# Editing a nanobody against an Immunity protein 35 domain-containing protein

The target is an Immunity protein 35 domain-containing protein from Pseudomonadota.

Target sequence: MLTFSKARRLAETWVEVTCGKEVELIRDAAIAKPYGWVFFYQSSAHLRDPDDFSSALIGNSPFLIDRDSGEIKVFGMARDTAFYLKEFESTLPPGQIYRKPEQPIWS

Starting nanobody, numbered sequentially along its chain: QVQLVETGGGLVQPGGSLRLSCAASGFIFRDNDFGWARQVPGKGLEWVSYITKDGNVKYQSSVKGRFTISRDNAKSTVYLQMNSLKPEDTAVYYCARLILLRSGGKRYLVNFYWGQGTQVTVSS

Predicted complex (target, then binder):
């Protein structure tokens, strides 16, 4: 079962490989769940200067890291994140849904 | 469910004008921010313009002064008025519902939804 520290490293690596070095996780947007974490990401330039709209990524779907399996599940853009989370939860045993989430520690 | 439908694309000569419309449904329109993106042939998606629920607008530098984004809350519709069109503006144009996160007094684009797109072709 992954700790947040290990899931964070996996998420950062996935973003770098998929999008390049000028893209990073949006720390405040991360969602903690009993079964893992949802990560959001954006260009470093947009995070430093949110008014620089031209630097913002598009098509940057959020992804879940399953803490039990280590699987990375990239969500779609046709529905909101809550829809994809409910869909994912429907595949899980109850024991994975009702345990205490591990909150993100970014420092 | 959430739906964005773009219309108003077509073939136009350089220097011409088009007005794109984006009809939105399945959510509270007035509480949301919207934008336009385009996919230029052989390239990825790029932002064109956005409009916040408060009416604040931003434009990509290449379209500033030529394109105007607007919204009509009563009609749940976003518009893009495109003037002085150039061949470089040829693309599929997508309307997008923007999801912004507020943190530390700043607003970040976190996620978004988009429609099927409408083709704009600027050619002699």
């Amino acid at each position: 079962m992954l700790t947040f520290s290990k899931a964070r490293r996996l998420a950062e690596t996935w973003v770098e490989v998929t999008c390049g070095k000028e893209v990073e996780l949006i720390r405040d947007a991360a969602i903690a769940k009993p079964y893992g974490w949802v990560f959001f990401y954006q260009s470093s330039a947009h995070l430093r200067d949110p008014d620089d709209f031209s630097s913002a990524l598009i098509g940057n779907s959020p992804f879940l890291i399953d803490r039990d399996s280590g699987e990375i599940k990239v969500f779609g853009m046709a529905r909101d994140t809550a829809f994809y989370l409910k869909e994912f939860e429907s595949t899980l045993p109850p024991g994975q849904i009702y345990r205490k989430p591990e909150q993100p520690i970014w420092s | 469910q959430v739906q964005l439908v773009e219309t108003g694309g077509g073939l136009v000569q350089p220097g011409g004008s088009l007005r794109l419309s984006c009809a939105a449904s399945g959510f509270i329109f007035r509480d949301n921010d919207f934008g336009w993106a385009r996919q230029v042939p052989g390239k990825g998606l790029e932002w064109v313009s956005y409009i916040t629920k408060d009416g604040n607008v931003k434009y990509q530098s290449s379209v500033k002064g030529r394109f105007t984004i607007s919204r009509d809350n009563a009609k749940s519709t976003v518009y893009l008025q495109m003037n002085s069109l150039k061949p470089e503006d040829t693309a599929v144009y997508y309307c997008a519902r923007l999801i912004l996160l507020r943190s530390g007094g700043k607003r970040y684009l976190v996620n978004f939804y988009w429609g099927q797109g409408t083709q704009v072709t600027v050619s002699s």

All structures and binding outcomes here are predictions, with no experiment behind them.

## Y50→H and V110→W

Together, Y50→H in CDR2 and V110→W in CDR3 are predicted to hurt binding relative to the parent, the best design so far. Histidine keeps the tyrosine's contact with target F53. Valine lies against target I26 and F40, whereas tryptophan leaves I26 and spreads across target F40, Y41, N60, S61 and P62. Binder N111 and F112 both lose target M77. The large ring may displace its neighbours, although either edit could be responsible.

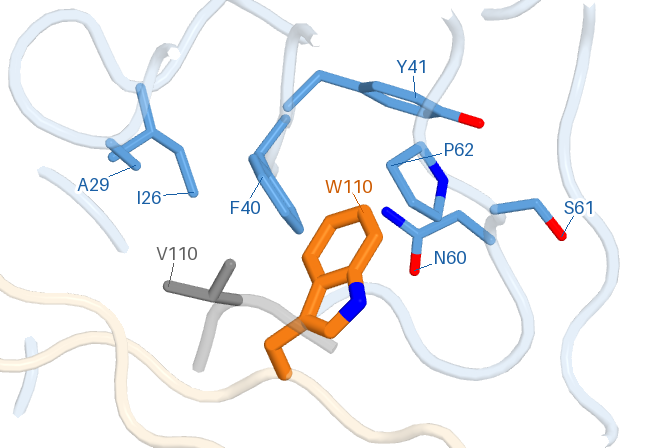
V110→W, with the old side chain in gray, the new one in orange, and target residues including I26, F40, N60 and P62 in blue. Dashes in these pictures mark polar contacts in a single prediction; the discussion ignores those that don't recur across predictions.

## R107→Y and V110→M

With R107→Y and V110→M, both in CDR3, the candidate is predicted to rank below the parent. Either residue at 107 only grazes target H46 and P50. Methionine keeps target F40 but trades I26 for A29. Both candidates so far replace the binder's V110 and lose its contact with target I26, suggesting that a short, branched side chain suits this spot.

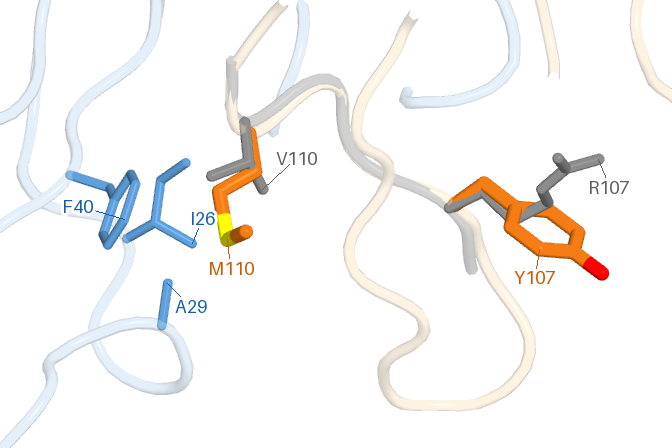
V110→M and R107→Y, shown with target I26, A29 and F40.

## Y113→A

Predicted binding strength for the Y113→A variant seems level with the parent. This CDR3 tyrosine lies along target M77, A78, R79 and D80 and hydrogen-bonds to the R79 backbone; alanine makes no lasting contact. Other contacts rearrange: binder L98 and L100 reach target F53 as binder W47 leaves it. Either such gains compensate, or the tyrosine contributes less than its footprint suggests. The parent keeps Y113.

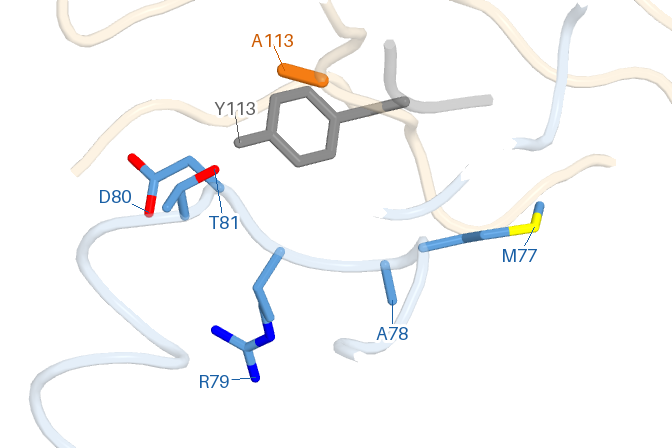
Y113→A beside the target stretch from M77 to T81.

## L109→H

The L109→H edit in CDR3 is expected to weaken binding. Leucine rests against target H46, while its backbone hydrogen-bonds to target Q42 and H46. Histidine only brushes those residues, and binder N111 and F112 again lose target M77. Backbone bonds depend on where the loop sits, so the more polar ring probably disrupts them by seating the loop differently.

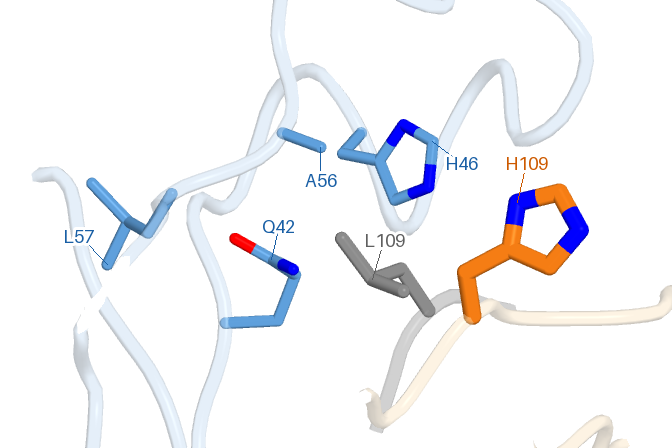
L109→H with target Q42, H46, A56 and L57.

## Y59→F, I99→W and Y108→V

With Y59→F, I99→W and Y108→V, the modelled binder ranks above the parent. In CDR3, I99 has no stable contact, but tryptophan reaches target A29 and F40. Valine at 108 preserves the tyrosine's contacts with target L47 and P50, while position 59 in CDR2 loses a marginal touch on target F53. Binder K106 gains a salt bridge to target D51 and binder W47 a hydrogen bond to the target L57 backbone, though binder S103 loses its bond to target D28.

Covering nonpolar surface with tryptophan is a plausible source of the gain, but no edit is isolated. All three are carried forward.

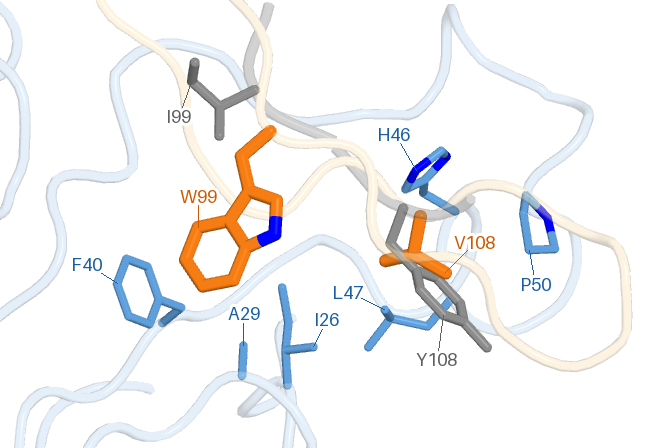
Y108→V and I99→W with target residues including A29, F40, L47 and P50.

## W99→L and R107→W

Computed binding strength for the W99→L, R107→W variant is lower than for the parent. Leucine fails to hold target A29 and F40, and tryptophan at 107 stays as peripheral as arginine. The new bonds made by binder W47 and K106 also disappear. This fits a need for a large side chain at 99, although the edit at 107 may share the cost.

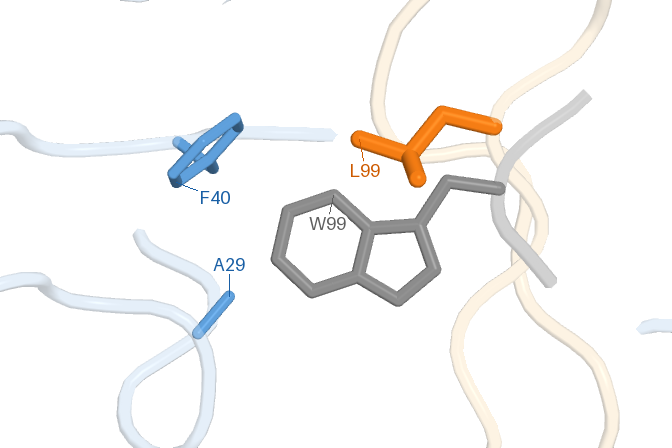
W99→L beside target A29 and F40.

## K106→S and R107→Y

The paired CDR3 edits K106→S and R107→Y are predicted to help binding. Serine stays against target P50 and replaces lysine's salt bridge to target D51 with a hydrogen bond. Tyrosine, like arginine, merely skims target H46 and P50. A short side chain may cost less to immobilize than lysine, but the contacts do not clearly explain the gain or assign it to either edit. Both enter the parent.

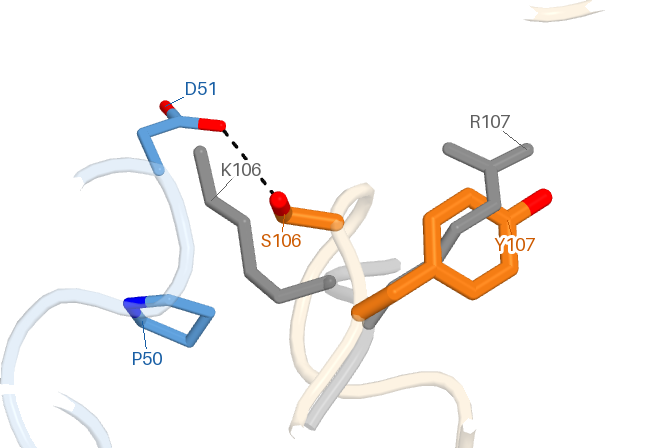
K106→S and R107→Y with target P50 and D51.

## N111→M

With N111→M in CDR3, the candidate is predicted to rank far below the parent. In the current parent, asparagine contacts target F40 and P62 and hydrogen-bonds to target T81. Methionine touches target P62 and M77 but loses that bond, and framework residue W47 withdraws from target A56 and I58. The site appears to need a compact polar group that can partner the threonine.

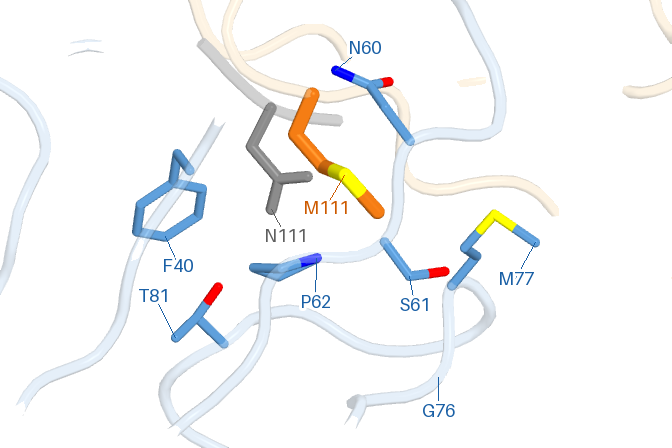
N111→M among target residues including F40, P62, M77 and T81.

## V110→F

Modelled binding strength for the V110→F variant is much lower than for the parent. Valine now sits among target I26, A29 and F40. Phenylalanine loses I26, and binder W99 leaves target A29 and F40 for D80. This single edit shows that hydrophobicity alone is insufficient at 110: the ring probably crowds W99 off the patch they share.

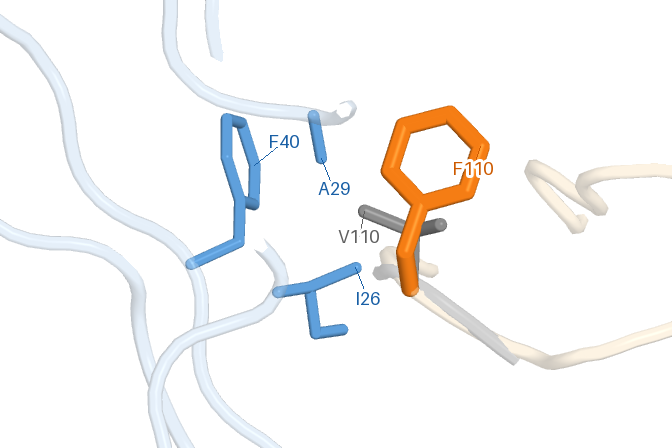
V110→F with target I26, A29 and F40.

## R97→N and V110→Y

Combining R97→N with V110→Y is predicted to hurt binding severely. Asparagine at 97, in CDR3, gives up arginine's salt bridge to target D80. Tyrosine at 110 keeps target F40, leaves I26 and A29 for P62, and makes a backbone hydrogen bond to target N60. The whole binder shifts, and its W99 again loses target A29 and F40. Crowding at 110 could account for much of this, so the value of the salt bridge remains uncertain.

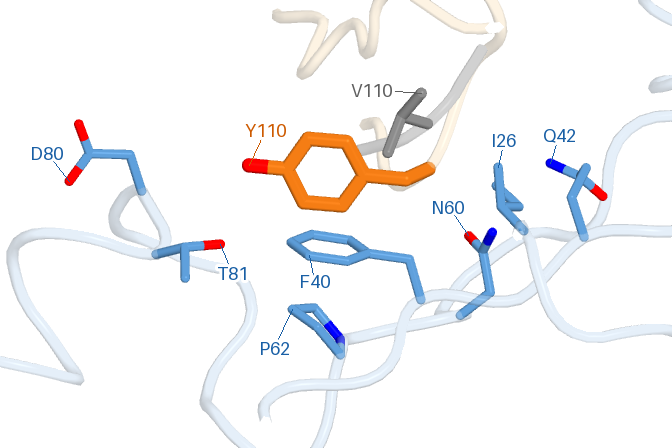
V110→Y with target residues including I26, F40, N60 and P62.

## N111→D

With N111→D, the binder is expected to rank far above the parent. Aspartate retains target F40 and the hydrogen bond to target T81, while releasing P62. Binder F112 moves from target M77 onto G59 and N60, and framework residue V2 reaches target D80.

Aspartate is nearly the same shape as asparagine, and its carboxylate may accept a stronger hydrogen bond. That inference also fits the poor result with methionine, though the modest contact changes do not fully explain so large a gain. D111 is carried forward.

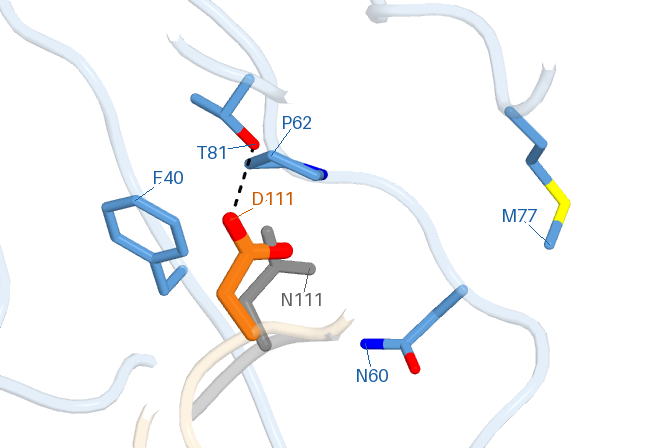
N111→D with target F40, N60, P62, M77 and T81.

## S106→G

The S106→G edit is neutral for predicted binding. Serine touches target P50 and D51 and hydrogen-bonds to the latter, whereas glycine scarcely reaches P50. The bond therefore seems dispensable, perhaps because water can satisfy the aspartate equally well. The parent retains serine.

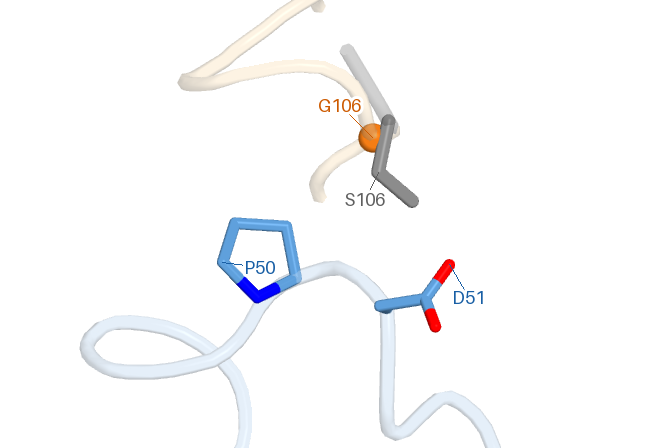
S106→G beside target P50 and D51.

## L101→W

With L101→W in CDR3, the computed ranking falls below the parent's. Leucine contacts target D28, and tryptophan adds target I26 and A29. However, binder W99 and V110 both lose target A29. The added bulk seems to compete for surface that its neighbours already cover.

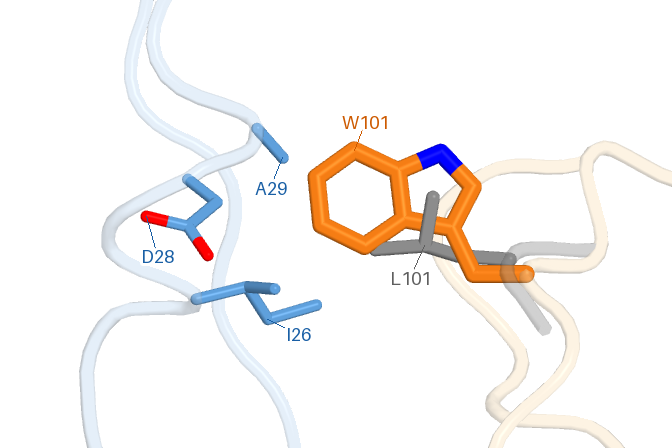
L101→W with target I26, D28 and A29.

## F112→Y

Predicted binding strength for the F112→Y variant is about level with the parent. This CDR3 phenylalanine lies over target I58, G59 and N60. Tyrosine instead hydrogen-bonds to the backbone of target G59 and N60 and to the N60 side chain. The new bonds may simply offset lost packing and the cost of taking a hydroxyl out of water. The edit is not kept.

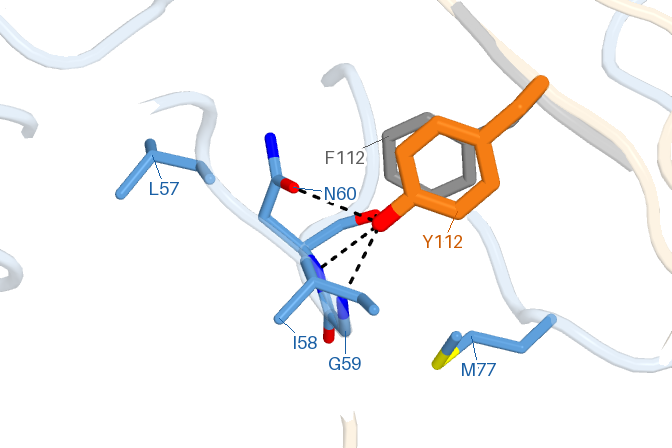
F112→Y with target L57, I58, G59, N60 and M77.

## F112→L

The F112→L edit is predicted to leave binding essentially unchanged. Leucine keeps target I58 but gives up G59 and N60. An aromatic ring thus appears unnecessary here, since a smaller hydrophobic side chain serves about as well. The parent keeps F112.

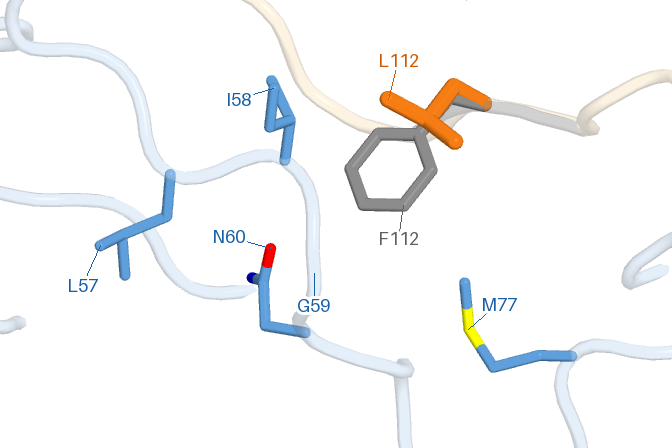
F112→L with target L57, I58, G59, N60 and M77.

## K58→L and F112→E

With K58→L and F112→E, the candidate is predicted to rank far below the parent. In the parent, K58 of CDR2 contacts target D51 and F53 and hydrogen-bonds to the D51 backbone, while binder F112 covers target I58 through N60. The edited binder cannot be placed reliably on the target, so its contacts are unknown. Losing lysine's bond, putting a charge beside nonpolar target I58, or both could explain the result.

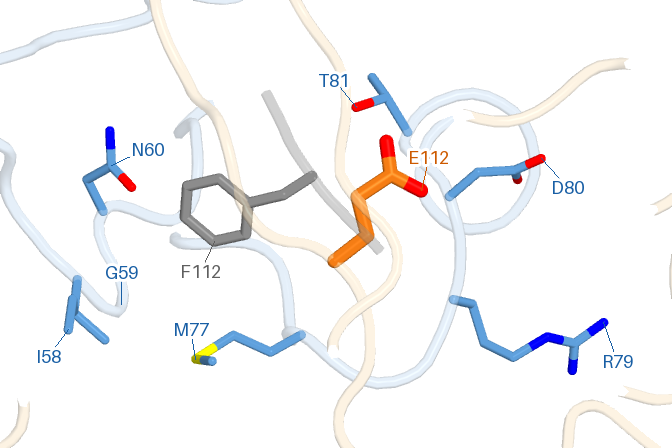
F112→E with target residues including I58, G59, N60 and M77.

## The design with Y59→F, I99→W, K106→S, R107→Y, Y108→V and N111→D

The best design overall is the N111→D candidate, which carries all these edits and is predicted to bind far better than the starting nanobody.

Final sequence: QVQLVETGGGLVQPGGSLRLSCAASGFIFRDNDFGWARQVPGKGLEWVSYITKDGNVKFQSSVKGRFTISRDNAKSTVYLQMNSLKPEDTAVYYCARLWLLRSGGSYVLVDFYWGQGTQVTVSS

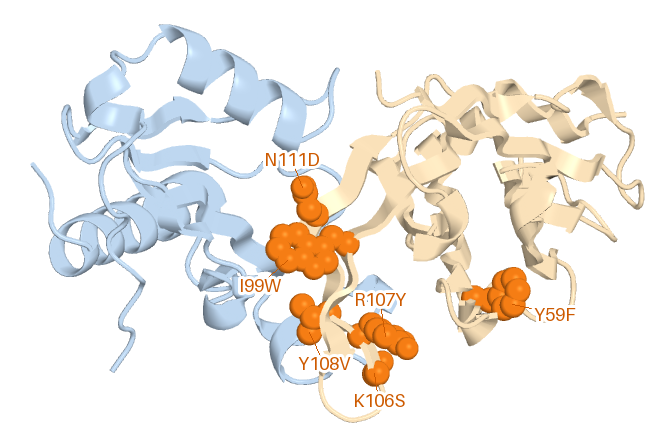
The final complex, with the target pale blue, the binder pale orange, and side chains that differ from the start as orange spheres.

The predictions favor an interface carried mainly by CDR3, with side chains sized to fit one another. Binder W99 and V110 share the nonpolar patch around target A29 and F40, apparently best with a large ring at 99 and a small, branched residue at 110. Leucine at 109 supports backbone bonds to target Q42 and H46, and aspartate is the best residue tried at 111, facing target T81. Binder L45, W47 and Y50 cover target I58 and F53, while binder K58 and R97 supply polar contacts, though none of these is tested alone.

The models are more tolerant elsewhere in the binder, accepting phenylalanine, tyrosine or leucine at 112, serine or glycine at 106, and, in the starting design, alanine at 113. They disfavor extra bulk at 101 or 110, histidine at 109, methionine at 111, and K58→L combined with F112→E. Against this target, a larger side chain looks promising where it fills available space and costly where it displaces a neighbour.